Notebook on a computed minibinder for a DUF3592 domain-containing protein

A valine close to the C-terminal end of the target was the busiest residue of this site: in the starting model, four binder side chains packed on it. The target was a DUF3592 domain-containing protein from Acidobacteriota, possibly only one domain of it, and the binder was an 87-residue minibinder. Every structure and every verdict on binding below was computed; nothing was measured at the bench.

Target sequence: MGIFDRLFKAQKPVDSRRERLLAIGRITDGVIIELKKGENSDIVAVYHYTLNGVEFESAEVLTEAQKNAGISYAPGSSVAIRYDPKNQVNSIIE
Starting binder, the first parent sequence: NKKYEITIIFDFPIYDPDDPKGKPVAVSRMRQSFPSSMSHADVSKNKNFKKEAYKLAKEITPDAKHISISAVFVKDESGNEKEVKLQ

Structure prediction before any mutation:
Amino acid sequence: MGIFDRLFKAQKPVDSRRERLLAIGRITDGVIIELKKGENSDIVAVYHYTLNGVEFESAEVLTEAQKNAGISYAPGSSVAIRYDPKNQVNSIIE
Amino acid sequence: NKKYEITIIFDFPIYDPDDPKGKPVAVSRMRQSFPSSMSHADVSKNKNFKKEAYKLAKEITPDAKHISISAVFVKDESGNEKEVKLQ
């Protein structure tokens, strides 16, 4: 068993970080900066948001639901960002 | 007095709350800029700069773990911006 055994065995049904942020995160506006291809046909979205004059940039692998939502994630698109008010770098694209 | 603008870029690994000892699931960046009286040379010589920078990051993101500084820039009055090589 290699060091990636945890990742393969973890057919994790739900991203708990994302679920928490959707439930209790605050919302702000953000912008998609870039889309990248990730491993295994993943799409990685790089996004930017600003809170109280502080600029943040983060990246998230888009979920299957997001890829199929009919919403544009093209660079320059506006998106809703959910973030942890106690750790503002911890965020997702809604 | 505060003729310069310092910009600090912080990198933040983001962890799964159900697997906090695992590999990060993302890396986020925070960019903070502020006026300062310190020139590029002053920042380069300041032994306490990293400690003070991490204090600033912790004030904004108190629950963050494994914060690192990825870049520091100083902009002078002419708008010339130079990267500082921190030790």
């Amino acid at each position: 068993m290699g060091i990636f055994d945890r990742l393969f065995k973890a057919q994790k049904p739900v991203d708990s970080r994302r679920e928490r942020l959707l439930a209790i995160g605050r919302i702000t506006d953000g912008v998609i900066i870039e889309l990248k291809k990730g491993e295994n046909s993943d799409i990685v979205a790089v996004y930017h948001y600003t809170l109280n004059g502080v600029e943040f940039e983060s990246a998230e692998v888009l979920t299957e639901a997001q890829k199929n939502a009919g919403i544009s994630y093209a660079p320059g698109s506006s998106v809703a960002i959910r973030y942890d008010p106690k750790n503002q770098v911890n965020s997702i694209i809604e | 007095n505060k003729k310069y603008e310092i910009t600090i870029i912080f990198d933040f690994p983001i962890y799964d709350p159900d697997d906090p000892k695992g590999k990060p699931v993302a890396v986020s960046r925070m960019r903070q800029s502020f006026p300062s009286s310190m020139s590029h040379a002053d920042v380069s010589k300041n032994k306490n700069f990293k400690k003070e920078a991490y204090k600033l990051a912790k004030e904004i993101t108190p629950d963050a773990k494994h914060i690192s500084i990825s870049a520091v820039f100083v902009k002078d009055e002419s708008g010339n911006e130079k990267e500082v090589k921190l030790q």

That valine is the target's Val89, and the binder's Phe12, Ile14, Ser28 and Thr61 packed on it. Beside it ran a target strand carrying Val54, Glu55, Phe56, Glu57 and Ser58. The binder's Arg29 and Arg31 paired with Glu57 and Glu55 of that strand, backbone to backbone, while Met30 packed on Val54 and Phe56. At the other edge, the binder's Asp16 and Asp18 hydrogen-bonded to the target's Ser16, and Pro17 packed on the target's Arg17 and Arg20.

The first mutation put tyrosine in place of Met30, the binder residue packed on the target's Val54 and Phe56. Our model estimated that this mutation greatly diminished binding, so the parent sequence stayed. The modelled complex was too uncertain to read new contacts from. A rigid ring with a polar hydroxyl probably suits this nonpolar spot less well than a flexible methionine.

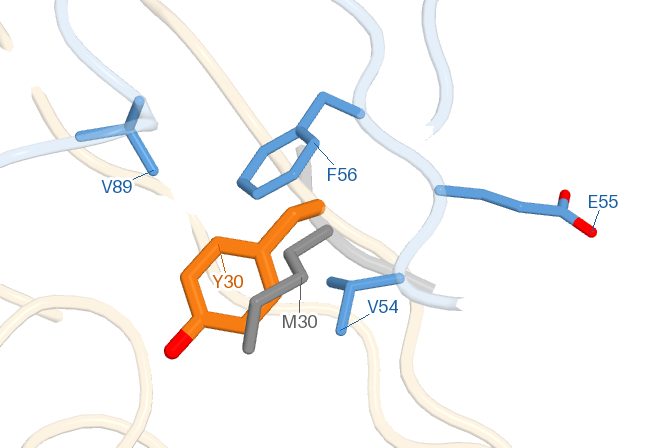
Close-up of tyrosine in place of the binder's Met30, with the target's Val54, Glu55, Phe56 and Val89; the old side chain is gray, the new one orange and the target's residues blue. Throughout, dashed lines are the polar contacts of just the one model drawn; some don't hold up in repeat predictions, and the text doesn't count them.

Next came histidine in place of Arg31, which paired with the target's Glu55 through its backbone and packed on it with its side chain. The mutant should, by prediction, bind the target less avidly than the parent sequence, which was kept. No reliable pose emerged. Histidine is shorter than arginine and mostly uncharged, so it probably offered the acidic Glu55 less.

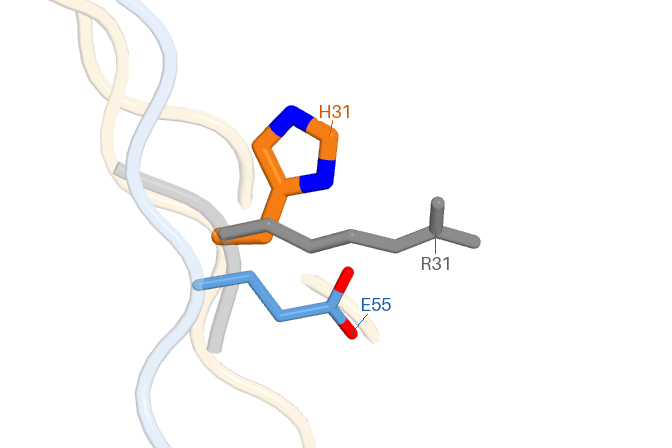
Close-up of histidine in place of the binder's Arg31, laid onto the earlier design's pose, with the target's Glu55.

Isoleucine in place of Asp19 changed a loop residue that had no steady contact with the target. For this mutant, predicted affinity relative to the parent sequence stayed about level, and the parent was retained. Ile19 packed on the target's Val14. Elsewhere, the binder's Thr61 gained hydrogen bonds to Asn87 and to the backbone of Gln88, and Asp63 paired with Lys86 through the backbone, but Pro17 lost its packing on the target's Arg17. The gains and the loss may have roughly cancelled.

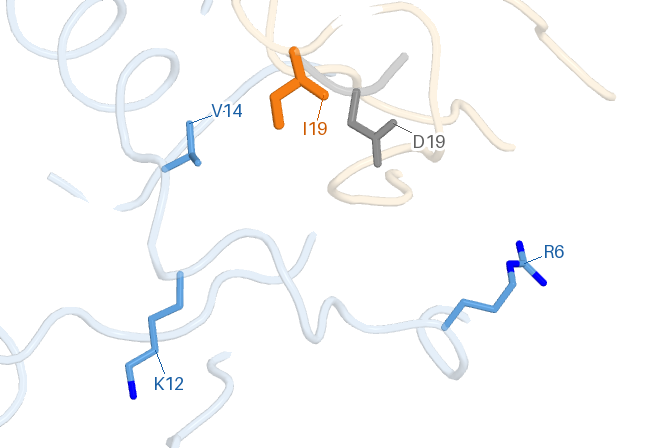
Close-up of isoleucine in place of the binder's Asp19, with the target's Arg6, Lys12 and Val14.

Two mutations were then made together: leucine in place of Ile14 and leucine in place of Ser28. Ile14 packed on the target's Arg17, Val89 and Asn90; Ser28 hydrogen-bonded to Ser58 and to the backbone of Val89, and packed on Val89. Our model estimated that the pair strongly diminished binding, and the parent sequence stood. No contacts could be read with confidence. Leucine is much bulkier than serine and may have crowded position 28, though the two changes cannot be separated.

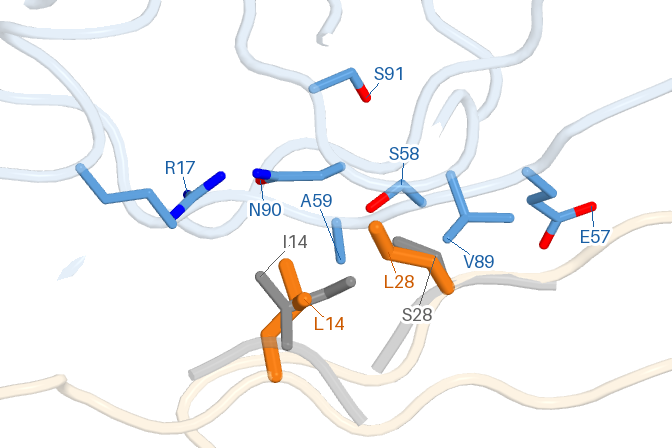
Close-up of leucine in place of the binder's Ser28 and Ile14, laid onto the earlier design's pose, with the target's Arg17, Glu57, Ser58, Ala59, Val89, Asn90 and Ser91.

Alanine in place of Ser28 was combined with alanine in place of Asp63, a loop residue only grazing the target's Lys86 and Asn87. The double mutant should, on the model's reckoning, bind about as the parent sequence does, so the parent did not change. Ala28 still packed on Val89 but lost both hydrogen bonds, and Ala63 touched as lightly as before. The binder's Asp16 lost its bond to Ser16, and Pro17 its packing on Arg20. Position 28 seems to tolerate a small side chain even without hydrogen bonds.

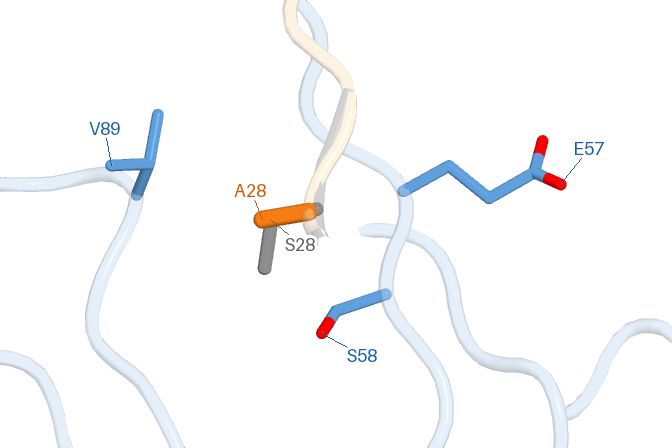
Close-up of alanine in place of the binder's Ser28, with the target's Glu57, Ser58 and Val89.

Leucine in place of Thr61 and aspartate in place of Pro62 were paired next. Thr61 packed on the target's Val89, and Pro62 made only slight contact with Lys86. For this double mutant, predicted affinity relative to the parent sequence was about level, and the parent was kept. Leu61 packed on Asn87 as well as Val89, while Asp62 still only grazed Lys86. The added packing was modest, which may be why little changed.

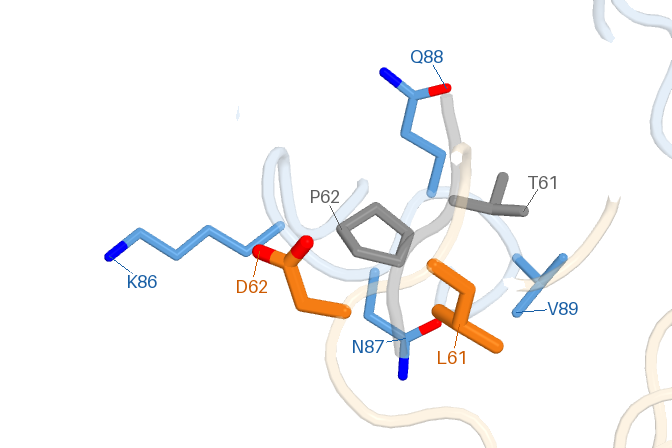
Close-up of leucine in place of the binder's Thr61 and aspartate in place of Pro62, with the target's Lys86, Asn87, Gln88 and Val89.

The next mutant carried tryptophan in place of Phe12, which packed on the target's Val89, and glutamate in place of Arg31, the partner of Glu55. Our model estimated that the two together diminished binding by a wide margin; the parent sequence stayed. The pose was not trustworthy. Glutamate at 31 would put like charges near each other at Glu55, a likely penalty, but the share owed to tryptophan is unknown.

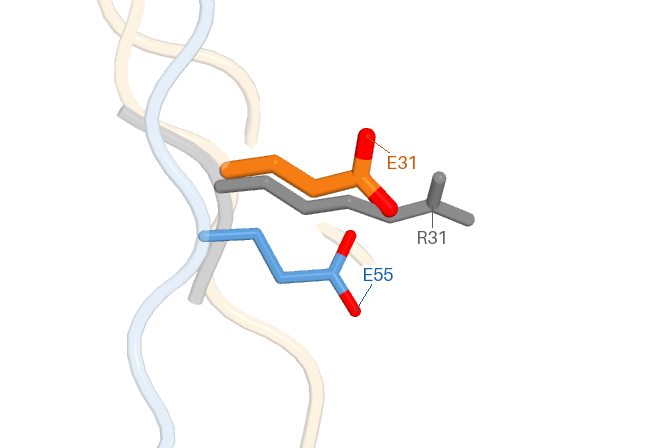
Close-up of glutamate in place of the binder's Arg31, with the target's Glu55.

Position 31 was changed again, to tyrosine in place of Arg31, together with aspartate in place of Ile14, which packed on the target's Arg17, Val89 and Asn90. This mutant should, as modelled, bind much as the parent sequence does, and the parent was retained. The pose shifted. Asp14 had no steady contact, but Tyr31 kept the backbone pairing with Glu55 and packed on Glu55 and Glu57. The binder's Asp63 now paired with and packed on Lys86, while Asp16 lost Ser16 and Pro17 lost Arg17 and Arg20. New contacts may have paid for lost ones.

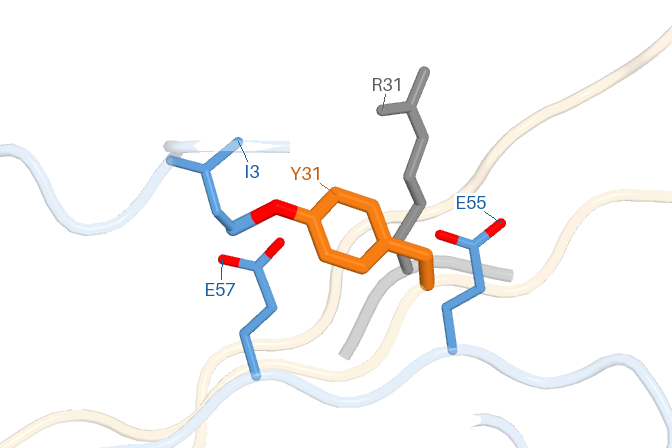
Close-up of tyrosine in place of the binder's Arg31, with the old binder laid onto the new pose and the target's Ile3, Glu55 and Glu57.

Methionine in place of Ser28 again tested the residue bonded to the target's Ser58 and the backbone of Val89. For this mutant, predicted affinity fell relative to the parent sequence, which stayed in place. No dependable pose was found. Since alanine, which also lacks hydrogen bonds, had been tolerated in a pair, methionine's greater size is the likelier problem.

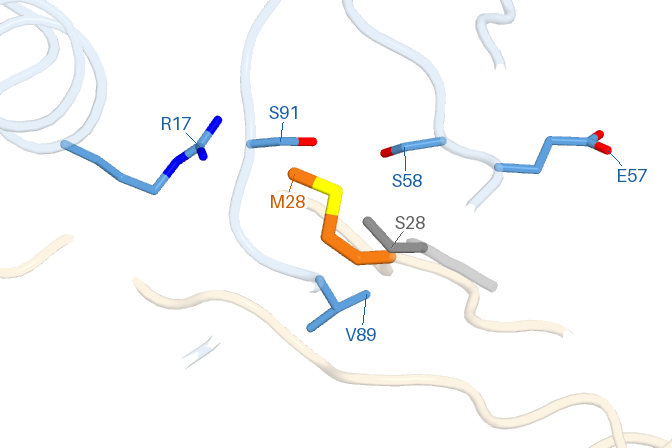
Close-up of methionine in place of the binder's Ser28, with the target's Arg17, Glu57, Ser58, Val89 and Ser91.

Threonine in place of Ser28 was joined with tryptophan in place of Met30, the residue packed on the target's Val54 and Phe56. Our model estimated that this combination diminished binding, and the parent sequence was kept. The contacts could not be resolved. Tryptophan's large, rigid ring may fit poorly where methionine sat, but this mutant alone cannot say which change mattered.

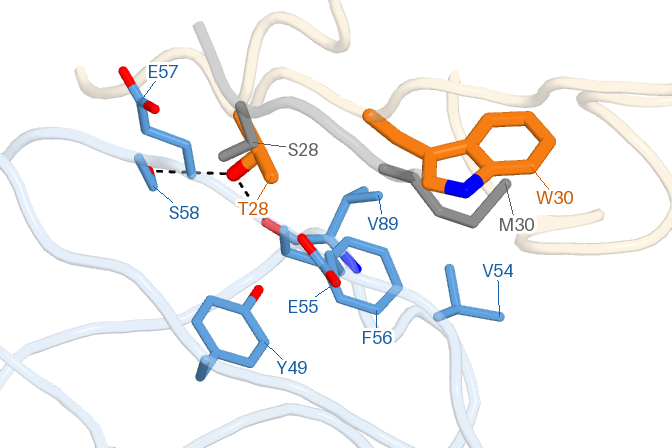
Close-up of threonine in place of the binder's Ser28 and tryptophan in place of Met30, with the target's Tyr49, Val54, Glu55, Phe56, Glu57, Ser58 and Val89.

Glutamate in place of Asp19, which lacked steady contact, was made with tryptophan in place of Val25, which lightly touched the target's Arg17. The double mutant should, by computation, bind about as well as the parent sequence, so nothing was carried forward. The pose shifted, and neither new residue held a steady contact. The binder's Thr61 gained a hydrogen bond to and packing on Asn87, but Ile14 lost Val89 and Asn90, and Asp16 lost Ser16. These contacts do not clearly explain the level result.

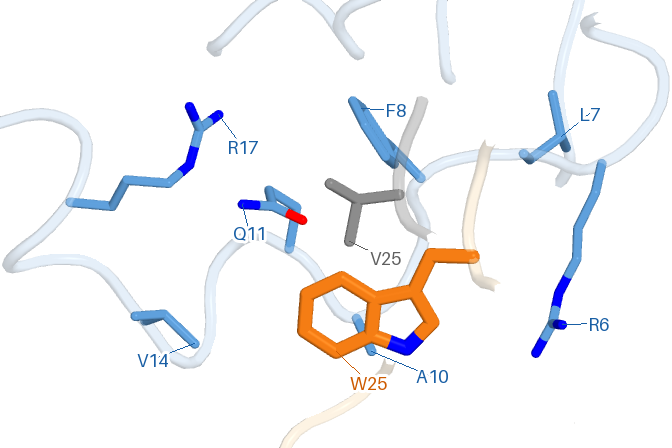
Close-up of tryptophan in place of the binder's Val25, with the target's Arg6, Leu7, Phe8, Ala10, Gln11, Val14 and Arg17.

Alanine in place of Asp63 was then tried alone, at the loop position grazing the target's Lys86 and Asn87. For this mutant, predicted affinity relative to the parent sequence held about level, and the parent stayed. Ala63 packed on Lys86. The aspartate had made little contact to begin with, so there was probably little to lose.

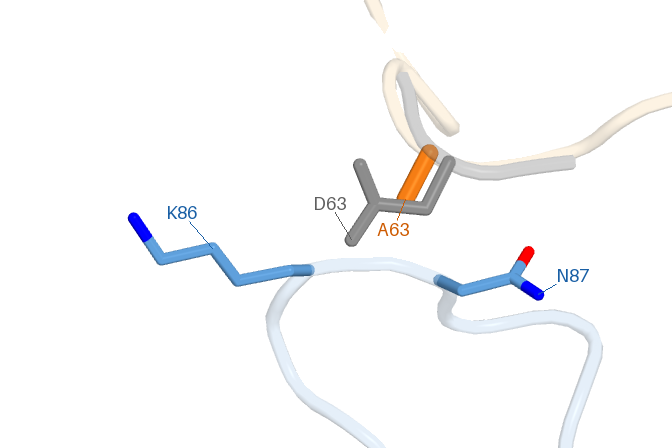
Close-up of alanine in place of the binder's Asp63, with the target's Lys86 and Asn87.

Glutamate in place of Asp16 kept the acid but lengthened the side chain that hydrogen-bonded to the target's Ser16. Our model estimated that this mutation boosted binding by a large margin, and the mutant became the new parent sequence. Glu16 hydrogen-bonded to the backbone of Arg17 instead. The binder's Asp18 lost Ser16, while Thr61 packed on Asn87 and Asp63 paired with and packed on Lys86. The longer reach of glutamate is a plausible cause.

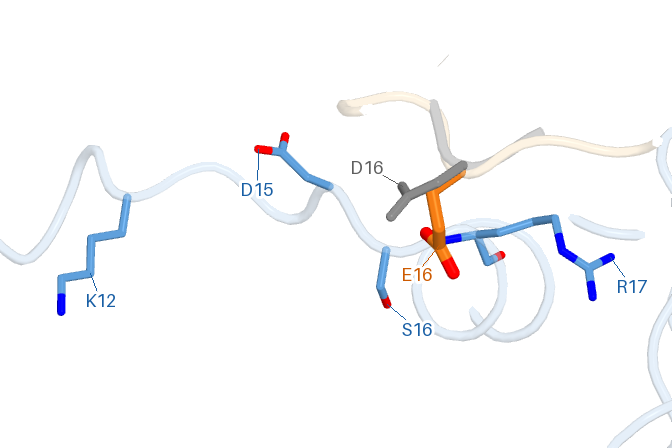
Close-up of glutamate in place of the binder's Asp16, with the target's Lys12, Asp15, Ser16 and Arg17.

In this new parent, Val25 packed on the target's Arg17, and isoleucine was put in place of Val25. The mutant should, by prediction, bind far less avidly than the parent sequence, which was kept. Ile25 still packed on Arg17, and the only contact lost was that of the binder's Thr61 with Asn87. So small a change in contacts does not explain so large a predicted drop.

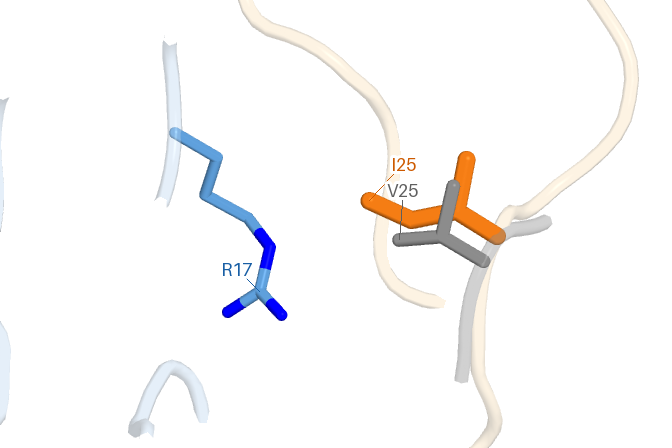
Close-up of isoleucine in place of the binder's Val25, with the target's Arg17.

Threonine in place of Ser28 returned, now with lysine in place of Arg31, the partner of the target's Glu55. For this double mutant, predicted affinity rose relative to the parent sequence, and both mutations were carried forward. Thr28 kept the hydrogen bonds to Ser58 and the backbone of Val89, and packed on Phe56 and Ser58 as well as Val89. Lys31 kept both the backbone pairing and the packing at Glu55, though the binder's Asp63 lost Lys86. Threonine's extra methyl and lysine's retained positive charge may both have helped; their shares are unknown.

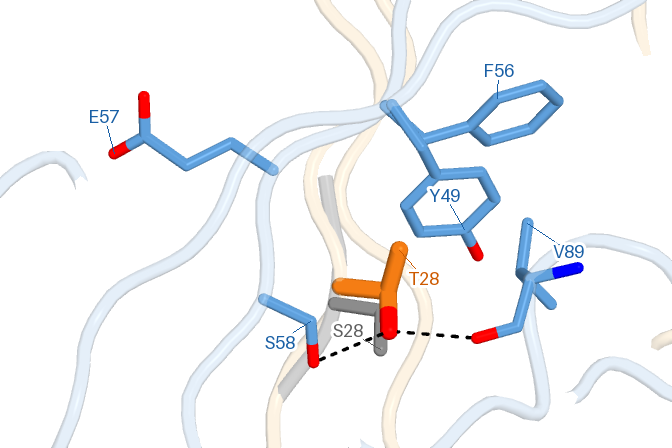
Close-up of threonine in place of the binder's Ser28, with the target's Tyr49, Phe56, Glu57, Ser58 and Val89.

Lysine in place of Met30 put a charge where methionine packed on the target's Val54 and Phe56. Our model estimated that the mutation diminished binding, and the parent sequence stood. Lys30 packed on Val54, Phe56 and Val89, and the backbone of the binder's Val27 gained a hydrogen bond to Ser58, but Ile60 lost Val54. Burying a charge against nonpolar side chains is a likely cost that the contacts themselves do not show.

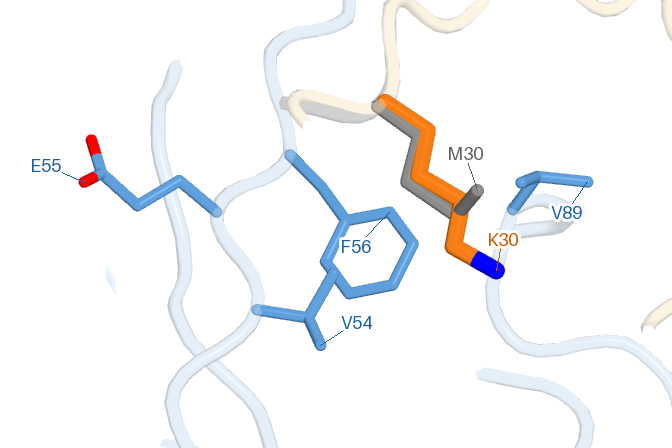
Close-up of lysine in place of the binder's Met30, with the target's Val54, Glu55, Phe56 and Val89.

Isoleucine in place of Thr61, which packed on the target's Val89, was combined with asparagine in place of Asp63, which only grazed Lys86. The double mutant should, as modelled, bind the target more avidly than the parent sequence, and it took over as parent. Ile61 packed on Phe56, Gln88 and Val89, and the Asn63 side chain hydrogen-bonded to the backbone of Lys86, while Lys31 lost its packing on Glu55. The larger nonpolar surface of isoleucine may have helped, but asparagine's part cannot be separated.

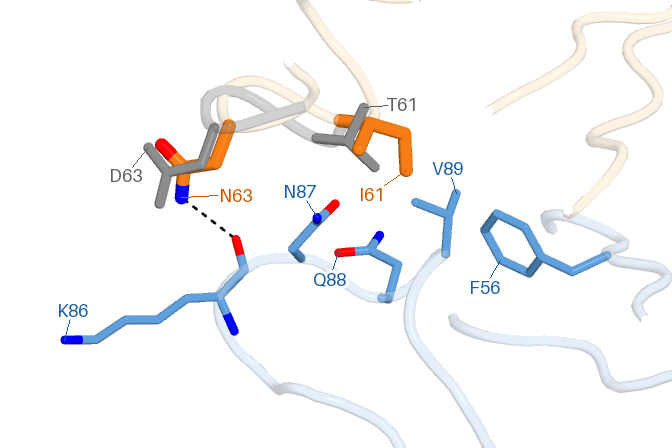
Close-up of isoleucine in place of the binder's Thr61 and asparagine in place of Asp63, with the target's Phe56, Lys86, Asn87, Gln88 and Val89.

That mutant was the best design overall, predicted to bind far better than the starting binder. It carried Glu16, Thr28, Lys31, Ile61 and Asn63.

Best binder sequence: NKKYEITIIFDFPIYEPDDPKGKPVAVTRMKQSFPSSMSHADVSKNKNFKKEAYKLAKEIIPNAKHISISAVFVKDESGNEKEVKLQ

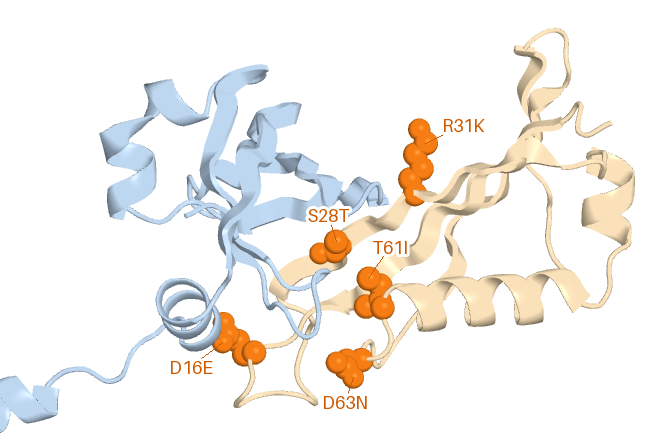
The whole final complex, with the target pale blue, the binder pale orange and the side chains that differ from the start shown as orange spheres.

Taken together, the predictions favor a binder that covers the target's Val54, Phe56 and Val89 with nonpolar side chains of the right shape. Met30 is the firmest case: tyrosine and lysine each weakened predicted binding alone, as did tryptophan alongside Thr28, so rings and charge are best avoided there. Position 28 calls for something small, preferably threonine or serine, which can also hydrogen-bond to Ser58 and the backbone of Val89. Alanine was tolerated in a pair, while methionine was not, and leucine failed in a pair. At position 61, isoleucine looks promising, though it was tested only with Asn63; leucine, paired with Asp62, made no clear difference.

Facing Glu55, position 31 seems to want a long side chain, with arginine or lysine the safest choice. Histidine did worse, glutamate fared badly alongside Trp12, and tyrosine held level only beside Asp14. Near the target's Arg17, Glu16 gave the clearest single gain, and Val25 is best left alone, since isoleucine was much worse for reasons the contacts do not reveal. Position 63 is more forgiving: alanine was neutral, and asparagine, which can bond to the backbone of Lys86, belonged to a favorable pair. Position 19 appears tolerant too. Phe12 and Ile14 pack on Val89 and are sensible to keep, but neither was ever tested alone.